Client: A phenylalanine sits among methionines on a helix of my target, a response regulator from Fretibacterium. What does a minibinder need at this site?

The target sequence: MPRNVFIIDDADFMIDMIRMILEDADYRVVGASTDSVIALSQLRELAVAPKPTAVDIVIVDLHMPKLDGFETVRRLREIFPTAKVLLVTANSSLPVALKARELKIDGFVVKPFEPEVLVEQIARLA

The starting binder: QLKDISKEEIEELAEFIEYLLTFSILPYPFPSPPSSEAKDRLLDRFRYLWKKFRSGDASDSERRELIEMAEQFSLLFRYAIRKRAKQ

Folding the sequences together gives this model.
């Protein structure tokens, strides 16, 4: 059964690449945004629409210009409390890893990534 | 990362990536290729970053974006080849 994914990353090329990889693996990308504030607004719209769209997985980049990725995670969980969160980021430092564990982030992928690793990590969230 | 990649290596990767994007080779093995608008946007961004890098005008952030783009496209291309070989 397809799983619904929302992608948040400030680079259009990364959104496009992740979309291609996930759709090839039978995931459905229900939304994407390069702006975390706009992403949260879009997630709210999906949740409250007359025909709500479930969001099962949210992919979040930590490096975002307006709102950091960890705060974005906190806010998106208020909208979709059961959504699994996969961090896809270039920053794999120990402080970041500890913060991800503290916030119970469900998965972690370091850029640049092999597409198989992305698919494997997202499948583990299912 | 930035310190592990020479200017010459970035140049070779950039030429390869421009070739792939121009001739649409990369999305060929995928069932859901990006739209022509997505390809054009990506090519425009890549050419902008590449021009700034070649002229020495790229910021640290712009150099990082170019390198990330080059590295990630290289990995995606190799993946597409592996997927095509299994069909």

Consultant: That residue is target Phe13, and the starting binder meets it and its surroundings with helix 4, helix 3 and a loop. Every structure and outcome here is a computed prediction, and none comes from an assay.

Client: The first mutant has binder edits E65K and R78K, on helix 4. Glu65 rests against target Phe13, while Arg78 has no lasting contact.

Consultant: Predicted affinity is about unchanged, so the start remains the running best. Lys65 lies against target Asp10 and Ala11, hydrogen-bonding to the Asp10 backbone. Contacts come and go elsewhere, and may cancel out.

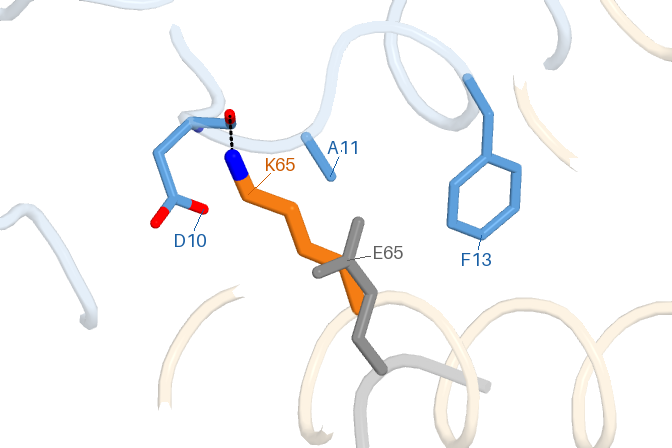
E65K near target Asp10, Ala11 and Phe13, with the old side chain gray, the new one orange and target residues blue. These views use one predicted model apiece and draw its polar contacts as dashes; the discussion ignores those that don't recur across predictions.

Client: What about L75F and L76K? On helix 4, Leu75 touches target Pro112 and Phe113, and Leu76 touches target Met17 and Ile21.

Consultant: The pair is predicted to destabilize the complex and is dropped. No reliable pose emerges. Burying a charged lysine among nonpolar side chains is plausibly costly, though the bulkier Phe75 could contribute.

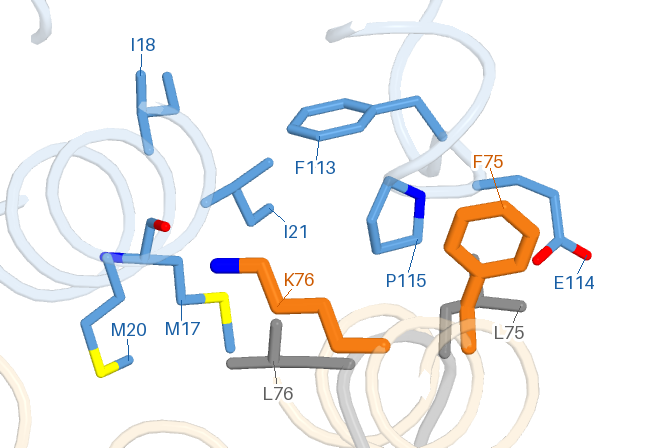
L75F and L76K laid onto the earlier pose, near target Met17, Ile21 and Phe113.

Client: And E71Q with L76F? Glu71, also on helix 4, touches target Pro112, and Leu76 sits against target Met17 and Ile21.

Consultant: This is a predicted gain and becomes the running best. Gln71 stays on Pro112, while Phe76 keeps both partners and adds target Met20. The larger ring probably covers this hydrophobic patch better, although removing the charge at 71 may also help.

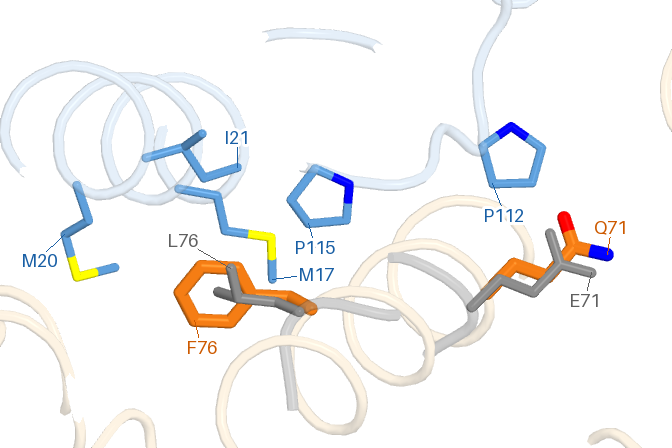
L76F and E71Q with target Met17, Met20, Ile21 and Pro112.

Client: Next come P34E and M69L. Pro34 in the loop lies on target Met20, and Met69 in helix 4 on target Phe13.

Consultant: This mutant is expected to be a weaker binder and is set aside. Leu69 still meets Phe13, but Glu34 leaves Met20 and only grazes target Arg19. The lost nonpolar contact or leucine's branched shape could be responsible.

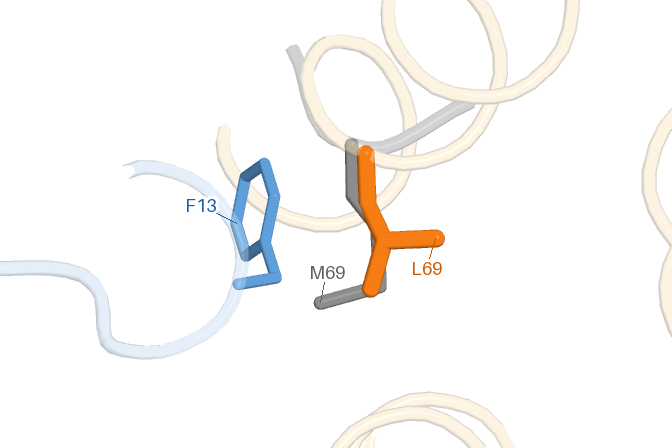
M69L beside target Phe13.

Client: How do F30Q and R41V fare? Loop residue Phe30 contacts target Met20 and Asp24, and Arg41 on helix 3 forms a salt bridge with target Asp16.

Consultant: They are expected to reduce affinity, so neither stays. Neither new side chain holds a contact with the target. Giving up both aromatic packing and a charge pair is the likely cost.

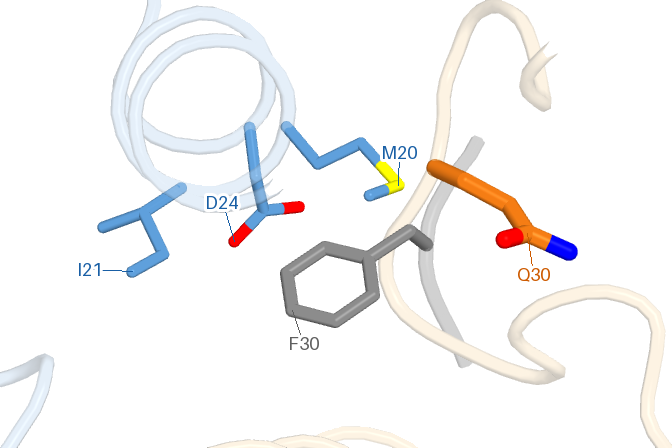
F30Q with target Met20, Ile21 and Asp24.

Client: What of P29F and P31K? Pro29 on helix 2 has no regular partner, and Pro31 in the loop touches target Asp24.

Consultant: Together they are predicted to stabilize the complex, and both join the running best. Lys31 makes backbone hydrogen bonds with Asp24 and a salt bridge with target Asp26, while Phe29 just brushes Asp24. A positive charge seems to suit this acidic edge, and replacing proline frees a backbone NH, but neither edit is seen alone.

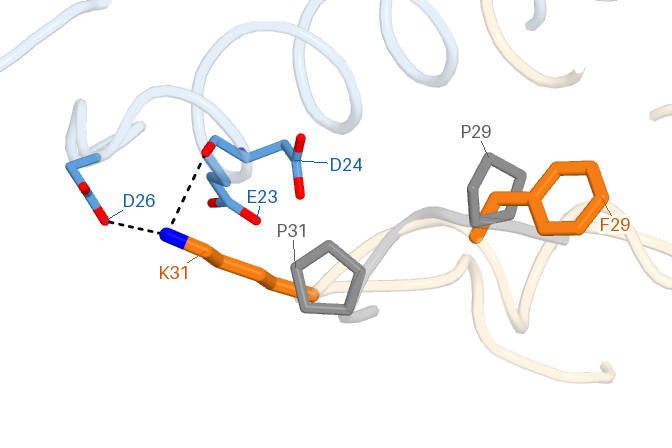
P31K and P29F near target Glu23, Asp24 and Asp26.

Client: Now L75A and F76D. Leu75 covers target Pro112 and Phe113, and Phe76 covers target Met17, Met20 and Ile21.

Consultant: The predicted loss is large, and the running best stands. The binder cannot be placed with confidence. Presumably alanine leaves a gap, while aspartate would have to shed its water against a surface offering no polar partner.

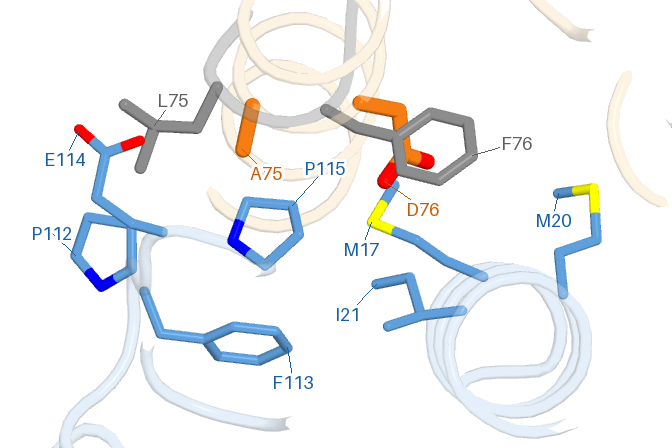
F76D and L75A laid onto the earlier pose, near target Met17, Met20, Ile21, Pro112 and Phe113.

Client: Then F30L and L42F? Phe30 touches target Met20 and Asp24, and Leu42 on helix 3 touches target Phe13 and Asp16.

Consultant: Expected affinity stays about level, and the edits are not kept. The pose shifts, with Leu30 on target Met17 and Met20 and Phe42 on Phe13. Binder Pro34 gains contacts while Lys31 loses its salt bridge, perhaps an even trade.

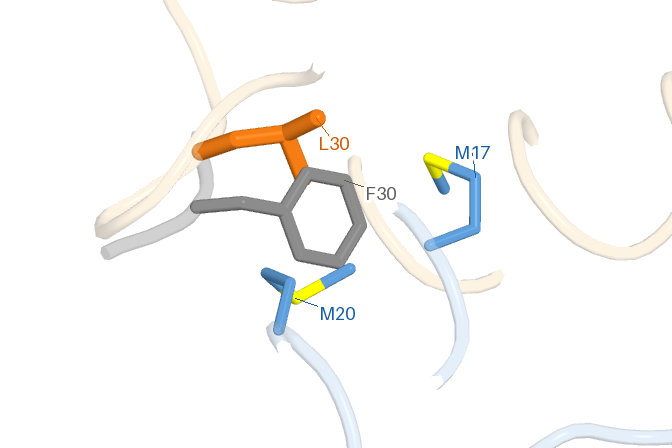
F30L near target Met17 and Met20, with the old binder laid onto the new pose.

Client: Suppose L42F comes with A38L, also on helix 3. Ala38 skims target Asp16, which Leu42 contacts along with target Phe13.

Consultant: That is a predicted loss, so both are discarded. Leu38 still only skims Asp16, and Phe42 keeps Phe13 but loses Asp16. Extra bulk here apparently buys no additional packing.

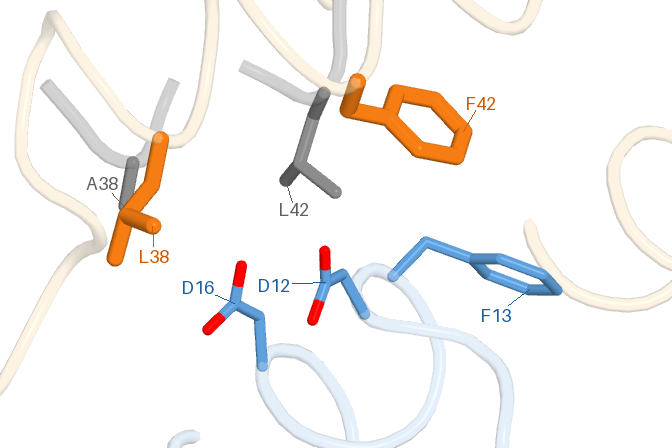
L42F and A38L with target Asp12, Phe13 and Asp16.

Client: What happens with S32H and K83E? Loop residue Ser32 hydrogen-bonds to target Glu23, and Lys83 on helix 4 pairs with target Asp24.

Consultant: A weaker binder is expected, and it is not adopted. His32 trades Glu23 for a backbone hydrogen bond to Asp24, and Glu83 loses the salt bridge. Reversing a charge beside acidic residues probably hurts, and binder Phe76 also slips off target Met20.

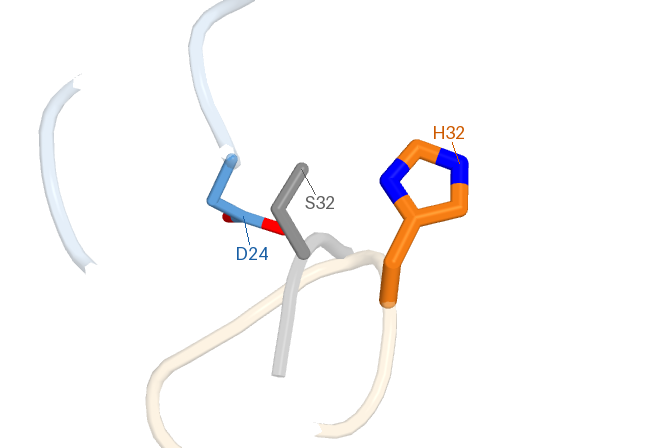
S32H near target Asp24, with the old binder laid onto the new pose.

Client: And R41Q with F73L? Arg41 now only brushes target Asp12 and Asp16, while Phe73 on helix 4 contacts target Phe13 and Met17.

Consultant: These edits are expected to enhance affinity, giving a new running best. Gln41 has no stable partner, Leu73 retains only Phe13, and binder Glu68 loses its salt bridge to target Lys111. The contacts do not explain the gain.

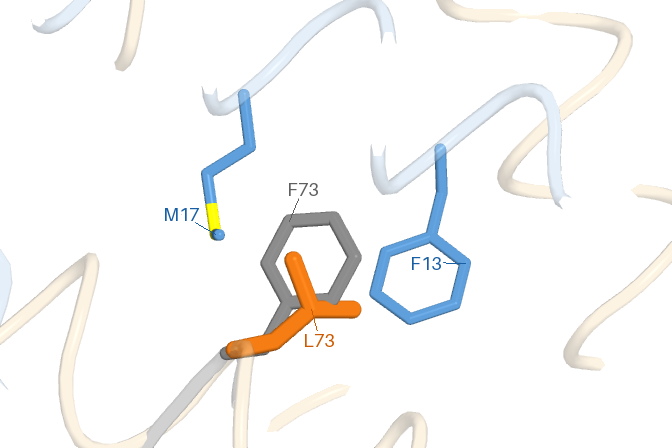
F73L with target Phe13 and Met17.

Client: Next are Y19R on helix 1 and Q41R, which restores the arginine. Neither old residue has a steady hold on the target.

Consultant: The mutant is expected to be a stronger binder and takes over as the running best. Arg19 makes no lasting contact, and Arg41 barely reaches target Asp16. Added positive charge may complement the acidic target at a distance, but that is conjecture.

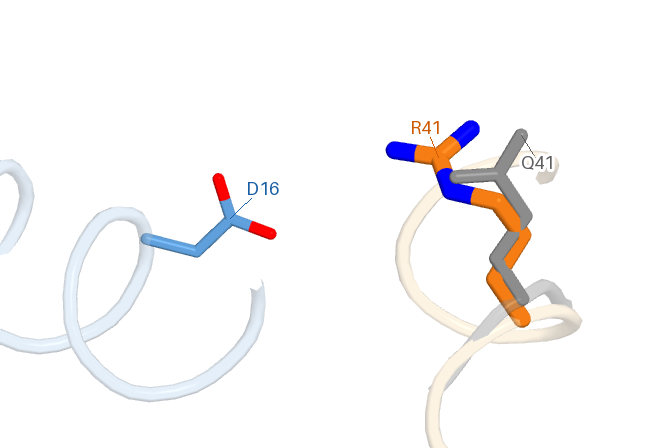
Q41R beside target Asp16.

Client: What about F30L and Q72M? Phe30 meets target Met20 and Asp24. Gln72 on helix 4 nestles among target Phe13, Met14, Met17, Pro112 and Phe113, hydrogen-bonding to the Phe113 backbone.

Consultant: They are predicted to destabilize the complex and are left out. Met72 keeps those neighbors but cannot make the hydrogen bond, and Leu30 loses Met20. Since an earlier mutant with F30L comes out level, I suspect the missing bond, though the pose differs there.

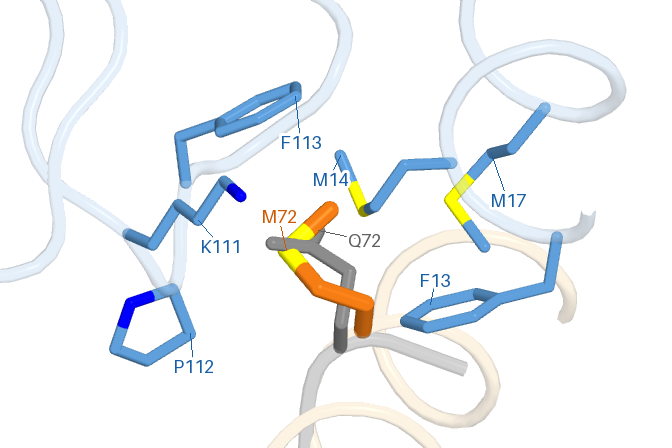
Q72M among target Phe13, Met14, Met17, Pro112 and Phe113.

Client: Consider M69L and Y79W. Met69 touches target Phe13, and Tyr79, farther along helix 4, touches target Pro115 and Glu116.

Consultant: They are expected to reduce affinity sharply, and neither is retained. Leu69 stays on Phe13, and Trp79 adds target Ile21 and Asp24. However, binder Phe30 and Lys31 stop resting against Asp24, and the bridge to target Asp26 breaks. The larger ring may crowd out the loop.

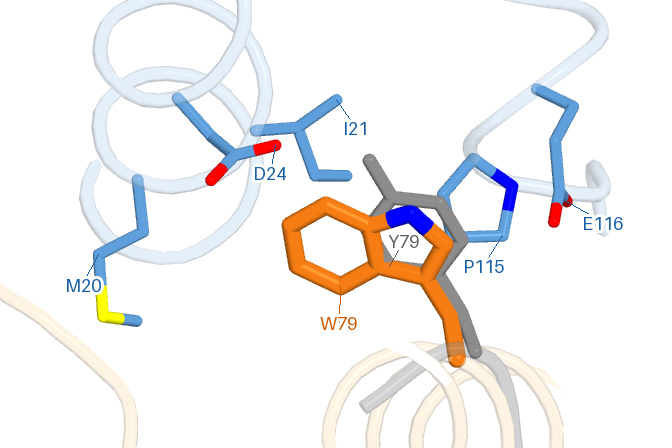
Y79W with target Ile21, Asp24, Pro115 and Glu116.

Client: And M69L with D40I? Met69 again starts on target Phe13, while Asp40 on helix 3 has no consistent contact.

Consultant: A large loss is predicted, leaving the running best in place. Leu69 touches Phe13, but binder Gln72 and Leu73 lose it. Branched leucine may fit around that ring less well than flexible methionine, though D40I could act indirectly.

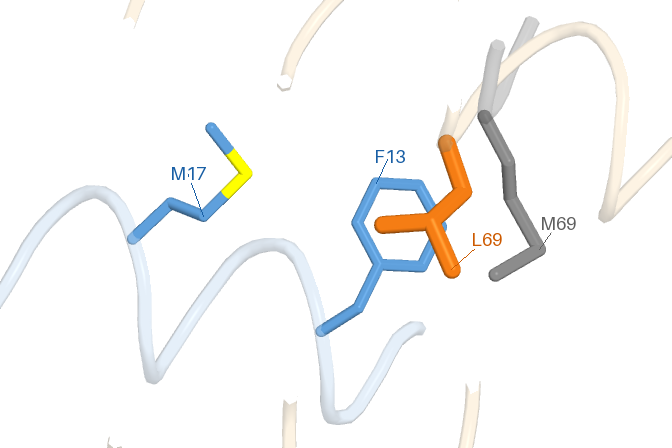
M69L near target Phe13 and Met17.

Client: How about Y79W with L21I? Tyr79 lies against target Pro115 and Glu116, and Leu21 on helix 1 is outside the interface.

Consultant: This is expected to be a much weaker binder, so it is dropped. Ile21 of the binder stays out of contact, while Trp79 again reaches target Ile21 and Asp24 and the same loop contacts vanish. The repetition points toward tryptophan competing with the loop.

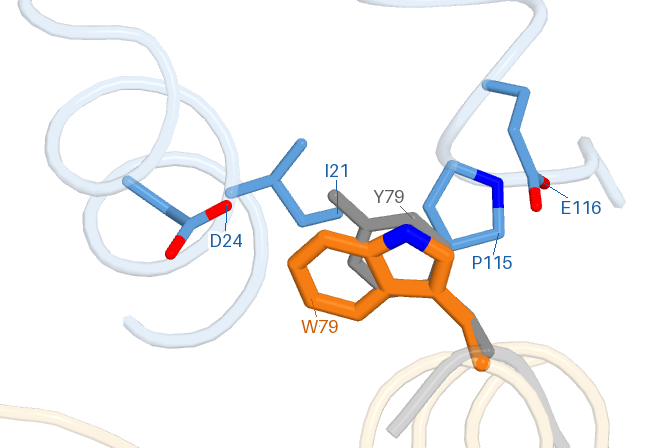
Y79W beside target Ile21, Asp24, Pro115 and Glu116.

Client: Now Q72Y and L75W. Both old residues touch target Pro112 and Phe113, and Gln72 also reaches target Phe13, Met14 and Met17.

Consultant: The pair is predicted to destabilize the complex severely and is rejected. Tyr72 keeps the neighbors but loses the hydrogen bond to Phe113, and Trp75 adds target Glu114. Loop contacts loosen as well, suggesting that the big rings disturb how the binder sits.

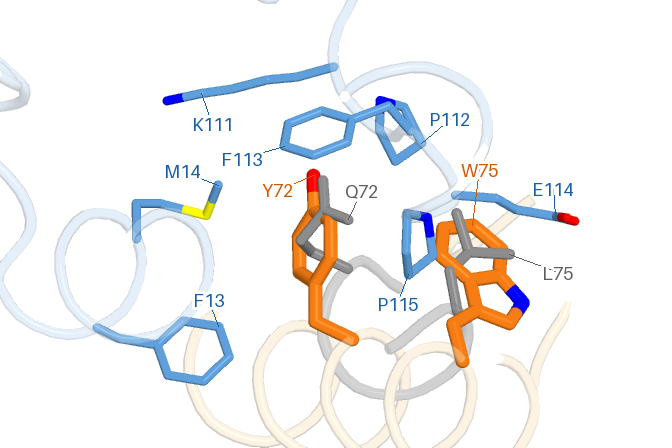
Q72Y and L75W with target Phe13, Met14, Pro112, Phe113 and Glu114.

Client: What do P34E and M69L do in the present running best? Pro34 still touches target Met20, and Met69 target Phe13.

Consultant: Here the predicted loss is large, and both are again discarded. Glu34 sits near target Glu23, where like charges probably repel. Leu69 keeps Phe13, but binder Gln72 and Leu73 lose it, as in the mutant with D40I.

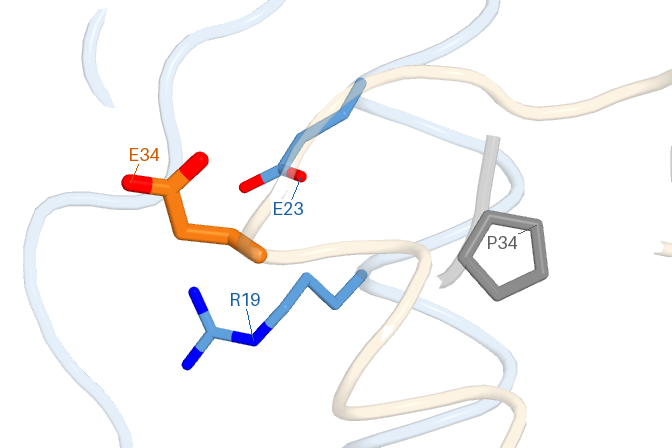
P34E near target Arg19 and Glu23, with the old binder laid onto the new pose.

Client: And P34W with R82N? Pro34 rests on target Met20, and Arg82 on helix 4 forms salt bridges with target Glu114 and Glu116.

Consultant: Predicted affinity hardly moves, so the running best stays. Trp34 holds Met20, while Asn82 loses the bridges. They may be worth little in competition with water, or the tryptophan may compensate.

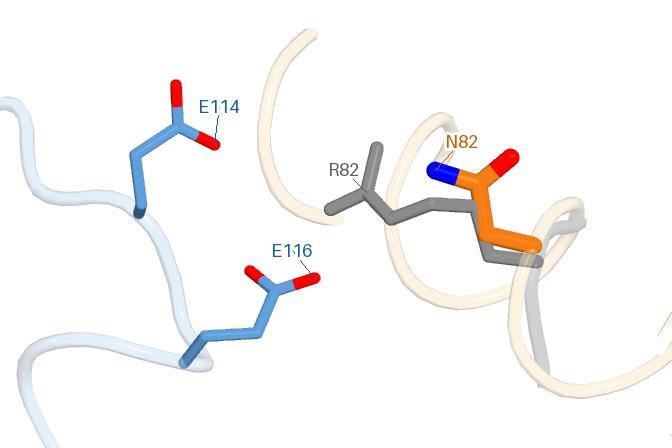
R82N with target Glu114 and Glu116.

Client: Which design is best overall?

Consultant: The one carrying Y19R, P29F, P31K, E71Q, F73L and L76F, with Arg41 restored. It is expected to be a far stronger binder than the start, and its interface is modelled with confidence.

Its sequence: QLKDISKEEIEELAEFIERLLTFSILPYFFKSPPSSEAKDRLLDRFRYLWKKFRSGDASDSERRELIEMAQQLSLFFRYAIRKRAKQ

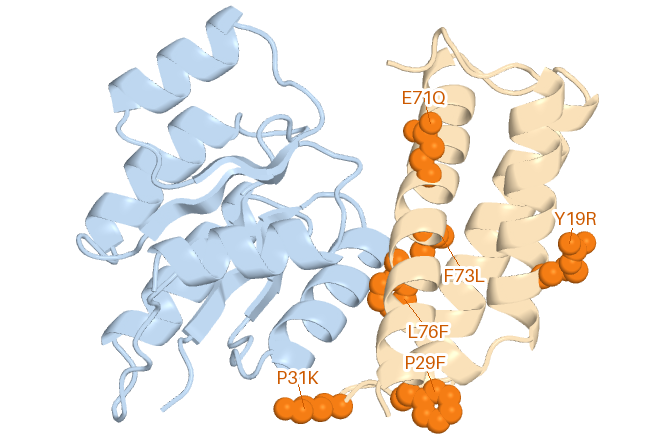
The whole final complex, with the target pale blue, the binder pale orange and side chains that differ from the start as orange spheres.

Client: So what does this target want from a binder?

Consultant: The predictions favor a closely fitted, mostly nonpolar face on helix 4. Binder Phe76 covers target Met17, Met20 and Ile21, binder Leu75 covers target Pro112 and Phe113, and binder Tyr79 lies on target Pro115. Binder Met69 and Leu73 join Leu42 around target Phe13, while binder Gln72 supplies a hydrogen bond to the target backbone.

At the rim, they favor positive or hydrogen-bonding side chains, with binder Lys31, Ser32 and Lys83 facing target Glu23, Asp24 and Asp26. The loop also offers nonpolar Phe30 and Pro34 to target Met20.

Because the edits come in pairs, individual blame is an inference. Still, the predictions argue against charge at binder position 76, glutamate at 34 or 83, leucine at 69, tryptophan at 79, and replacing Gln72 or Leu75. A larger side chain seems useful only where it adds contact without displacing its neighbors.